# Changing a minibinder against a SpoVT-AbrB domain protein

The target was a SpoVT-AbrB domain-containing protein from Pseudoalteromonas, of which this sequence may be a single domain. Its binding site spanned strands, loops and helical residues, and included several lysines and arginines.

Target sequence: MFFKTTVWSSGKPNNITGAGFGIRIPKEIKENIFSEQWGHVLIKTNNHSFKVDITPGFWNKCNELRNPQIGLWLIENKLNHWKSGFPSEVGVEYLGSQDFKLTTI

Starting minibinder, 80 residues: MNEDDIDFIIIEPIYYDPDDNTVQYDVRFFTKKSKEEAEELKKVGRKEFKKLGIDLEEGTPPVPIDDEYYAISFISIIKQ

The two are predicted to dock like this:
Amino acid sequence: MFFKTTVWSSGKPNNITGAGFGIRIPKEIKENIFSEQWGHVLIKTNNHSFKVDITPGFWNKCNELRNPQIGLWLIENKLNHWKSGFPSEVGVEYLGSQDFKLTTI
Amino acid sequence: MNEDDIDFIIIEPIYYDPDDNTVQYDVRFFTKKSKEEAEELKKVGRKEFKKLGIDLEEGTPPVPIDDEYYAISFISIIKQ
């Protein structure tokens, strides 16, 4: 299953380390695919695989996966800058289990 | 705008940096006020946390949540 979503950033992300970046998870995807028993997901890119922890806030109105490795992937693909109000978009493929793949659109 | 316009706050650690021995916290404010009023909470929130000795980085633009709230996230980096 594949969905599009937008990049999240803090008010002052680090465009060198990737800190302060993430991706939003739509509510319907969270409710239909994610499990509250998951403590993390595995995120895959073309060349890398890394674990992203799921915080308690994810289940309480904070609908983002946030991790510097997501940020580094965004920087590598020049997705870490956008015009205000028009955040970059990314593709996400659910691979089964707790595994997801990030792709460019 | 003042701190009483904040309906609730969610604070959680989101990343531990072993190189600096720091934890990055997300301090997220939620308000039922308008988007414009929520934008002013950036100053109020940073000011109030500064009184507690906590430096909040610049907050995000207000994000609508559940057709009920606007949320503003601030990052605080705390050495362990």
């Amino acid at each position: 299953m594949f969905f599009k979503t937008t990049v999240w950033s803090s008010g002052k992300p680090n465009n060198i380390t990737g800190a302060g970046f993430g991706i939003r998870i739509p509510k319907e995807i969270k409710e239909n695919i994610f499990s509250e028993q998951w403590g993390h997901v595995l995120i895959k890119t073309n060349n890398h695989s890394f674990k992203v922890d799921i915080t308690p806030g994810f289940w309480n109105k904070c609908n983002e996966l946030r991790n510097p490795q997501i940020g580094l992937w965004l920087i590598e693909n020049k997705l870490n800058h956008w015009k205000s109000g028009f955040p970059s978009e990314v593709g996400v493929e659910y691979l089964g289990s707790q595994d997801f793949k990030l792709t460019t659109i | 705008m003042n701190e009483d316009d904040i309906d609730f706050i969610i604070i959680e650690p989101i990343y531990y940096d072993p190189d600096d021995n720091t934890v990055q916290y997300d301090v997220r404010f939620f308000t039922k006020k308008s988007k414009e009023e929520a934008e002013e909470l950036k100053k109020v929130g940073r000011k109030e946390f500064k009184k507690l000795g906590i430096d909040l980085e610049e907050g995000t633009p207000p994000v609508p949540i559940d057709d009920e709230y606007y949320a503003i996230s601030f990052i605080s980096i705390i050495k362990q």

The starting binder met the target mainly through four strands. Its Glu12 and Asp26 formed salt bridges with target Arg66, its Arg28 paired with target Glu64, and several of its side chains gathered around target Lys61.

All structures and binding outcomes here were computed, not measured. Each variant was made from the incumbent, the best design so far, and compared with it. Changes always refer to the binder.

## I10Q

I10Q was predicted to be an affinity-reducing change. On the binder's first strand, Ile10 had rested against target Asn60 and Cys62, whereas the glutamine variant could not be placed reliably on the target. A polar amide may have been a poor substitute for that nonpolar packing. The starting design remained the incumbent.

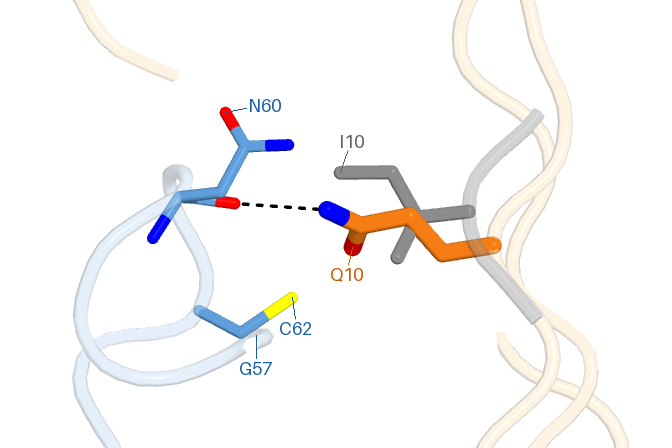
I10Q, with the old side chain in gray, the new in orange, and target Gly57, Asn60 and Cys62 in blue. These views use one predicted model apiece and draw its polar contacts as dashes; some don't hold up in repeat predictions, and the text doesn't count them.

## Y15A + I65Y

Next to the incumbent, Y15A + I65Y was predicted to bind worse. Binder Tyr15 had contacted target Pro68, and binder Ile65, on the third strand, had lain against target Lys61. No dependable complex emerged. Losing one ring could have removed useful packing, and adding the other could have caused crowding. Neither change was kept.

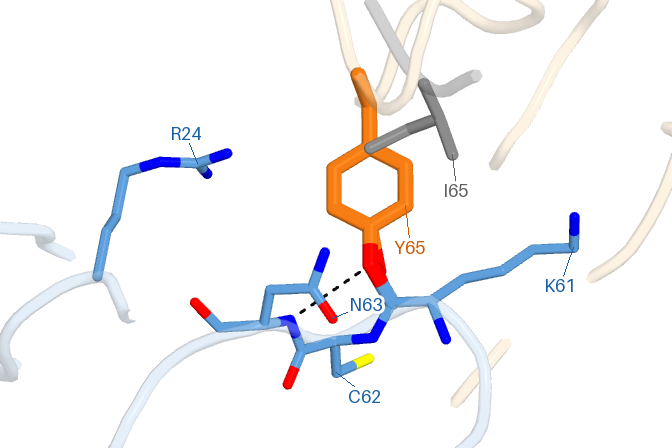
I65Y beside target Arg24, Lys61, Cys62 and Asn63.

## Q24L + V63E + I75V

For Q24L + V63E + I75V, the computed call was far better binding. Third-strand Val63 had only grazed target Arg24, but glutamate formed a salt bridge with it. On the binder's fourth strand, Val75 met target Gly11 and Lys12, where isoleucine had met Ser10. Binder position 24 stayed peripheral.

Elsewhere, binder Tyr15 gained packing with target Ala19, as did binder Asp26 and Arg28 with target Trp8. Binder Phe8 lost its contact with target Lys61, and Asp26 its bridge to target Arg66. The new charge pair plausibly helped, although no change was tested alone. This variant became the incumbent.

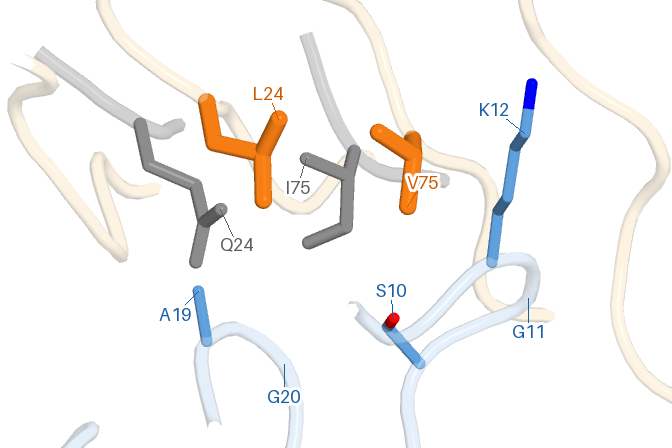
I75V and Q24L with target Ser10, Gly11, Lys12, Ala19 and Gly20.

## I14L + R28I + S73D

The I14L + R28I + S73D variant was expected to bind far worse. Binder Ile14 had leaned on target Arg66. Second-strand Arg28, though close to that like charge, had bridged to target Glu64 and packed against target Trp8 and Cys62. Binder Ser73 had made little contact. Isoleucine could not supply the salt bridge, but without a trustworthy structure the cause stayed open. The incumbent stood.

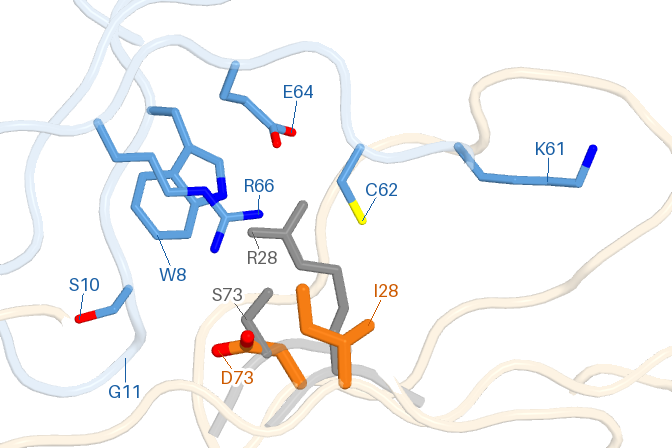
R28I and S73D near target Trp8, Cys62, Glu64 and Arg66.

## E63P + I65V

The sequence containing E63P + I65V was modelled as binding more loosely. Binder Pro63 still touched target Arg24 but offered no charge, and the shorter Val65 only skimmed target Lys61. Contacts shifted elsewhere too: binder Ile14 traded target Arg66 for Ser10, and binder Tyr15 traded target Pro68 for the Lys12 backbone. A weaker hold by the third strand may have outweighed the new contacts, and the pair was dropped.

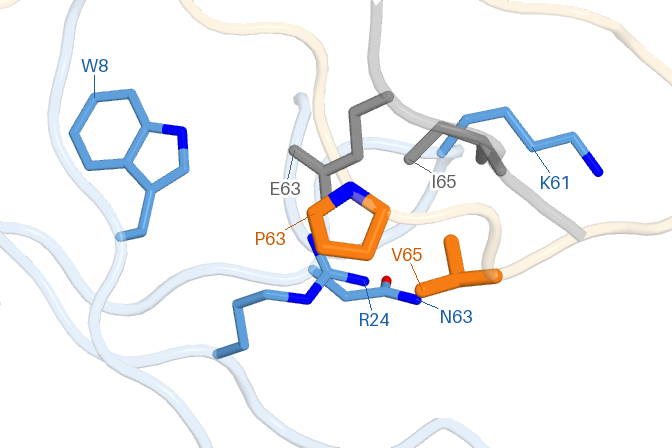
I65V and E63P with target Trp8, Arg24, Lys61 and Asn63.

## I14Q + R28H

In the I14Q + R28H variant, predicted recognition of the target was far poorer than in the incumbent, which stayed. No binding arrangement was well supported. Glutamine put a polar group where binder Ile14 had packed against target Arg66. Histidine, shorter than arginine and mostly uncharged, was probably a poor partner for target Glu64.

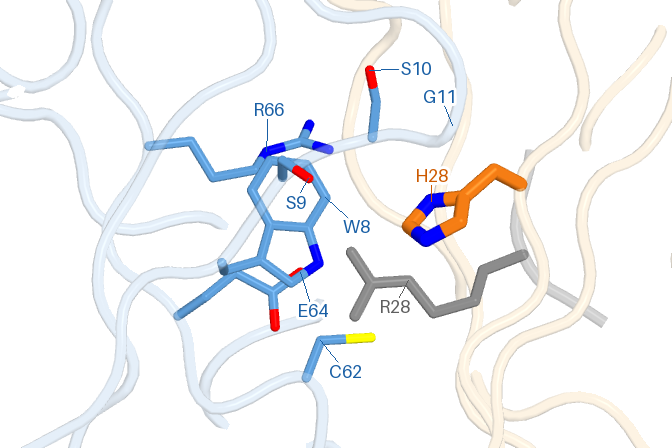
R28H among target Trp8, Cys62, Glu64 and Arg66.

## E12I + T60I

E12I + T60I was computed to be strongly affinity-reducing. First-strand Glu12 had hydrogen-bonded to target Thr55 and the Gly57 backbone while pairing with target Arg66. In a binder loop, Thr60 had touched target Ser10. The variant's placement was uncertain, but isoleucine could make none of glutamate's polar bonds, and the loop change may also have hurt. Both were discarded.

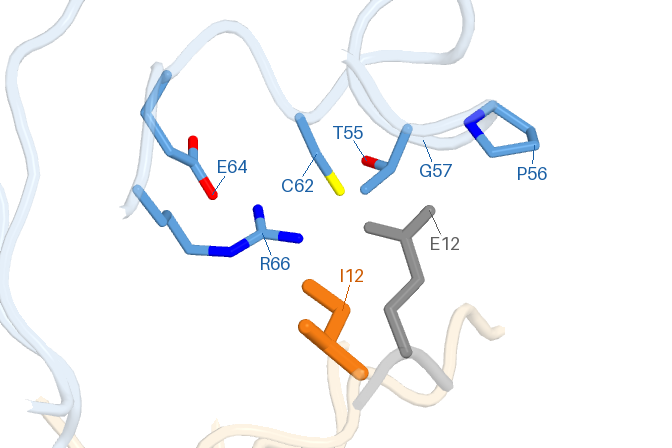
E12I facing target Thr55, Gly57 and Arg66.

## R28W + E57D + D66I

Compared with the incumbent, R28W + E57D + D66I was predicted to bind far worse. Each original residue had made a salt bridge: binder Arg28 to target Glu64, and binder loop residues Glu57 and Asp66 to target Lys12 and Lys61, respectively. Removing two charges and shortening the reach of another probably disrupted this pairing, though no reliable complex showed how. The incumbent was retained.

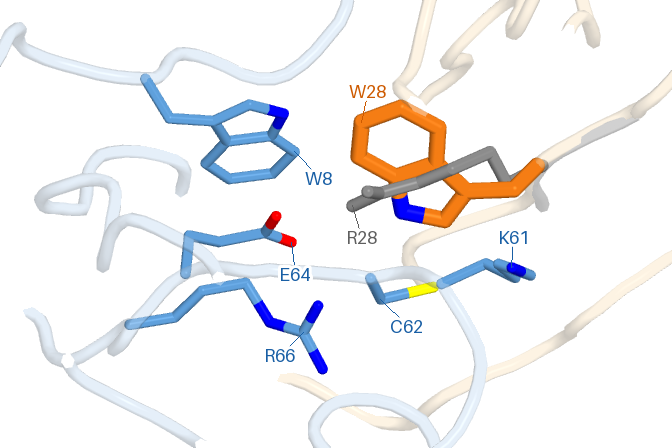
R28W laid onto the earlier design's pose, with target Trp8, Cys62, Glu64 and Arg66.

## E58G + I72T

The predicted call on E58G + I72T was better binding. Binder position 58 only brushed target Gly11 before and after, and fourth-strand position 72 had no steady contact. However, binder Gly59 gained a backbone-to-backbone hydrogen bond with target Gly11, and binder Glu68 bridged to target Lys61, while binder Thr60 lost its packing against target Ser10. Glycine's flexibility may have let the loop settle differently, though I72T could also have contributed. Both were carried forward.

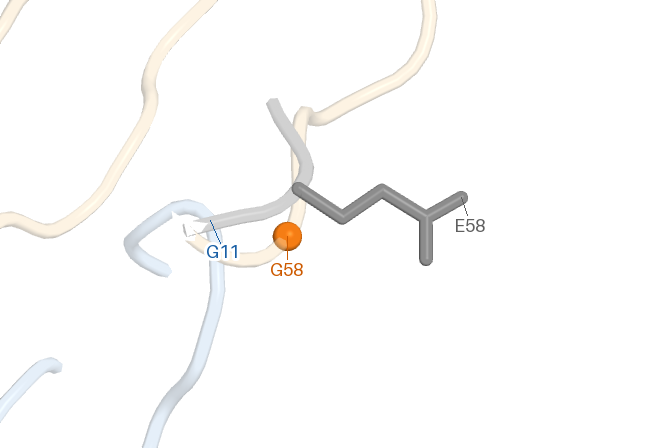
E58G near target Gly11.

## E57M + E63D + E68A

The E57M + E63D + E68A variant was expected to bind about equally well. Binder Met57 kept the packing against target Lys12 without the salt bridge, binder Asp63 still paired with target Arg24, and binder Ala68 gave up the bridge to target Lys61. The lost pairs may have been worth little, as is common for salt bridges exposed to water. The incumbent was unchanged.

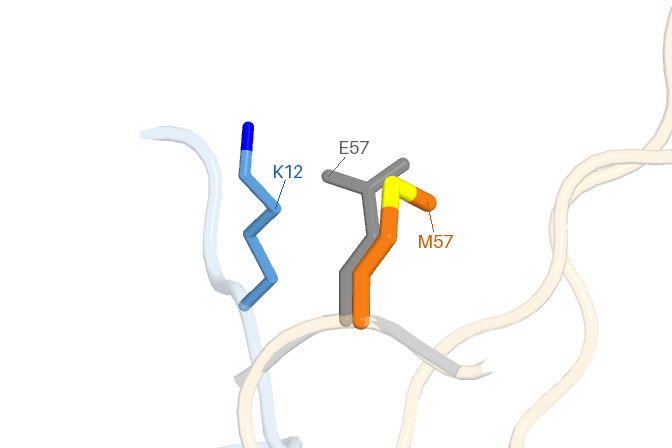
E57M alongside target Lys12.

## F74L

The sequence containing F74L was predicted to bind more tightly. Fourth-strand Phe74 had scarcely reached target Gly11, leucine made no lasting target contact, and binder Glu68 lost its bridge to target Lys61. The contacts did not explain the gain. This variant became the incumbent.

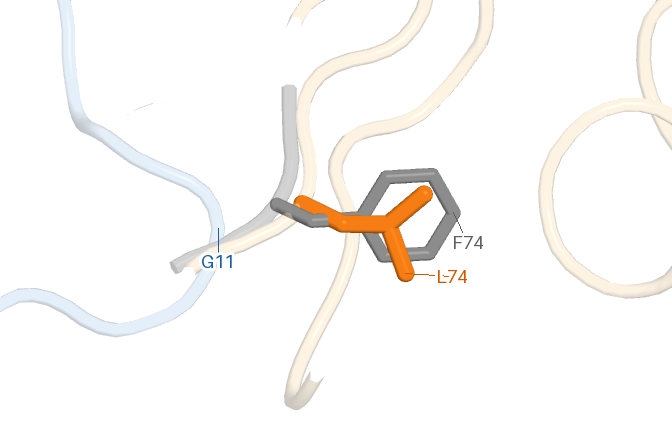
F74L with target Gly11.

## T60A

With T60A, modelled recognition was far poorer than in the incumbent. Both side chains only brushed target Ser9, Ser10 and Gly11. Binder Glu57 and Tyr69 lost packing against target Lys12 and Lys61, respectively, although binder Glu68 regained its salt bridge and binder Ser73 hydrogen-bonded to the target Gly11 backbone. Threonine may have mattered by shaping its own loop, and it was retained.

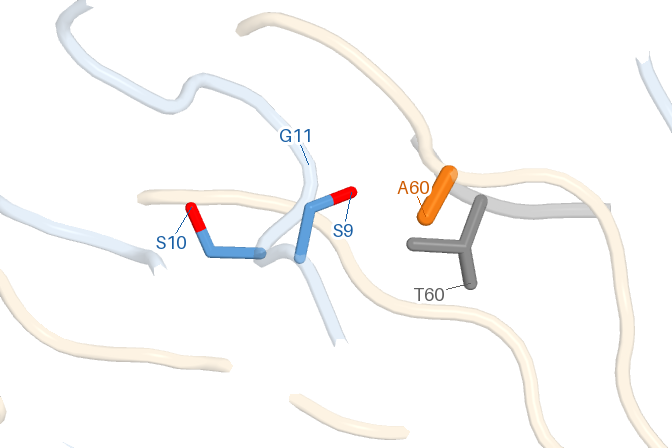
T60A beside target Ser9, Ser10 and Gly11.

## D26L + E63D + S73L

D26L + E63D + S73L sharply reduced predicted affinity and gave no credible complex. Binder Asp26 had lain against target Trp8, binder Glu63 had paired with target Arg24, and binder Ser73 had grazed target Gly11. Because E63D had been tolerated in another combination, suspicion fell on the leucines, both replacing smaller polar residues. None of the changes was kept.

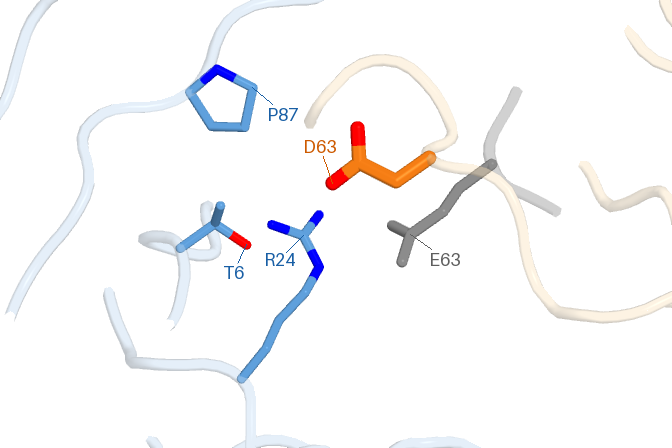
E63D laid onto the earlier design's pose, with target Thr6, Arg24 and Pro87.

## T60I + D66E + Y69W

Next to the incumbent, T60I + D66E + Y69W was computed to bind far worse. Binder Asp66 had bridged to target Lys61, but the longer glutamate instead touched target Lys27 and hydrogen-bonded to target Asn63. Binder Trp69 preserved packing with target Lys61, and binder Ile60 made only glancing contacts. Binder Asp67 gained a bridge to target Lys27, while binder Asp26 left target Trp8. Given T60A, losing threonine was a plausible cause, though not an isolated one. The incumbent stood.

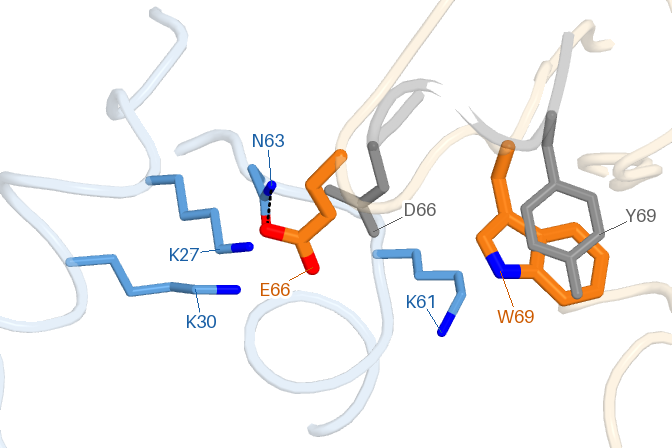
D66E and Y69W near target Lys27, Lys30, Lys61 and Asn63.

## F8V

For F8V, the computed call was far worse binding. In the incumbent, first-strand Phe8 again lay against target Lys61, which valine hardly reached. Binder Ile65 and Asp66 also lost their hold on that lysine, suggesting that a short nonpolar side chain unsettled the whole cluster. Phenylalanine stayed.

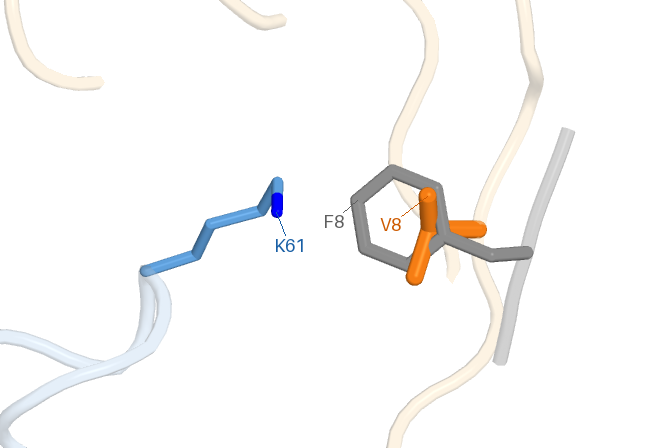
F8V beside target Lys61.

## I14M + Y69F

The I14M + Y69F variant was expected to bind far worse, and its position on the target was unresolved. Methionine replaced branched binder Ile14 against target Arg66, while binder Tyr69, next to target Lys61, lost its hydroxyl. Every variant altering Ile14 had fared badly, hinting that its shape mattered, but each carried other changes. This pair was also dropped.

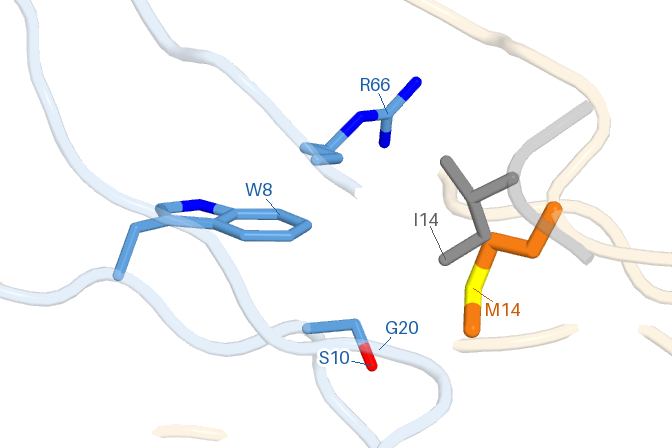
I14M with target Trp8, Ser10, Gly20 and Arg66.

## F8D

The sequence containing F8D bound with roughly unchanged predicted tightness. Binder Asp8 both packed against target Lys61 and formed a salt bridge with it, while binder Asp66 lost its own. Lysine offers a hydrocarbon stem and a charged tip, which may explain why a ring or an acid served where valine had not. The incumbent was kept.

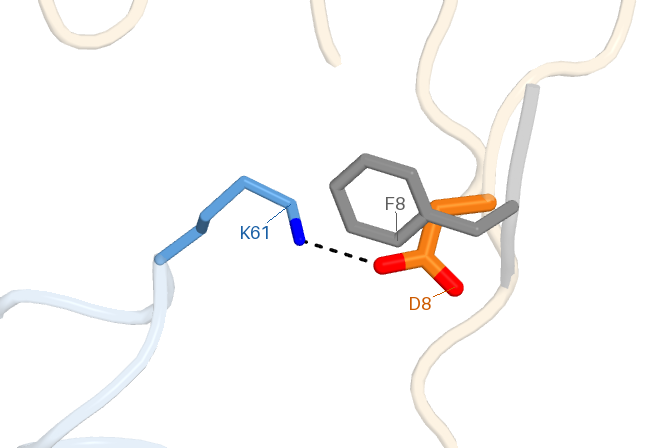
F8D beside target Lys61.

## The final design

The best design was the incumbent established by F74L, carrying Q24L + E58G + V63E + I72T + F74L + I75V. It was predicted to bind far better than the start, and its interface was modelled with confidence.

Final sequence: MNEDDIDFIIIEPIYYDPDDNTVLYDVRFFTKKSKEEAEELKKVGRKEFKKLGIDLEGGTPPEPIDDEYYATSLVSIIKQ

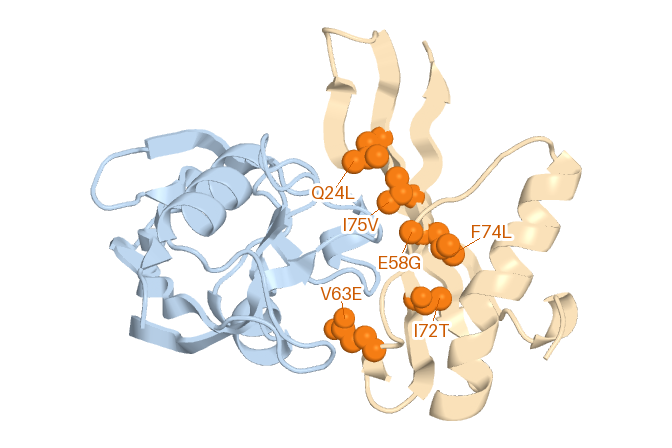
The final complex, with the target in pale blue, the binder in pale orange, and side chains differing from the start as orange spheres.

## What this target wants from a binder

The predictions favored charges matched to the site: binder Glu12 at target Arg66, binder Arg28 at target Glu64, and an acid at binder position 63, apparently of either length, at target Arg24. This evidence came from combined changes. The salt bridges from binder Glu57 and Glu68 seemed dispensable.

They also favored branched nonpolar side chains at binder positions 10 and 14, with a ring at 15 against target Ala19 and Pro68. Binder Asp26 and Arg28 covered target Trp8. Target Lys61 was best surrounded by binder Phe30, Ile65, Asp66 and Tyr69, with phenylalanine or aspartate at position 8.

Near target Gly11, the preferred binder had Gly58 and Thr60 in its loop and Leu74 and Val75 on its fourth strand. The predictions argued most directly against glutamine at binder position 10, valine at 8 and alanine at 60, and less directly against replacing Glu12, Ile14 or Arg28, or placing leucines at 26 and 73.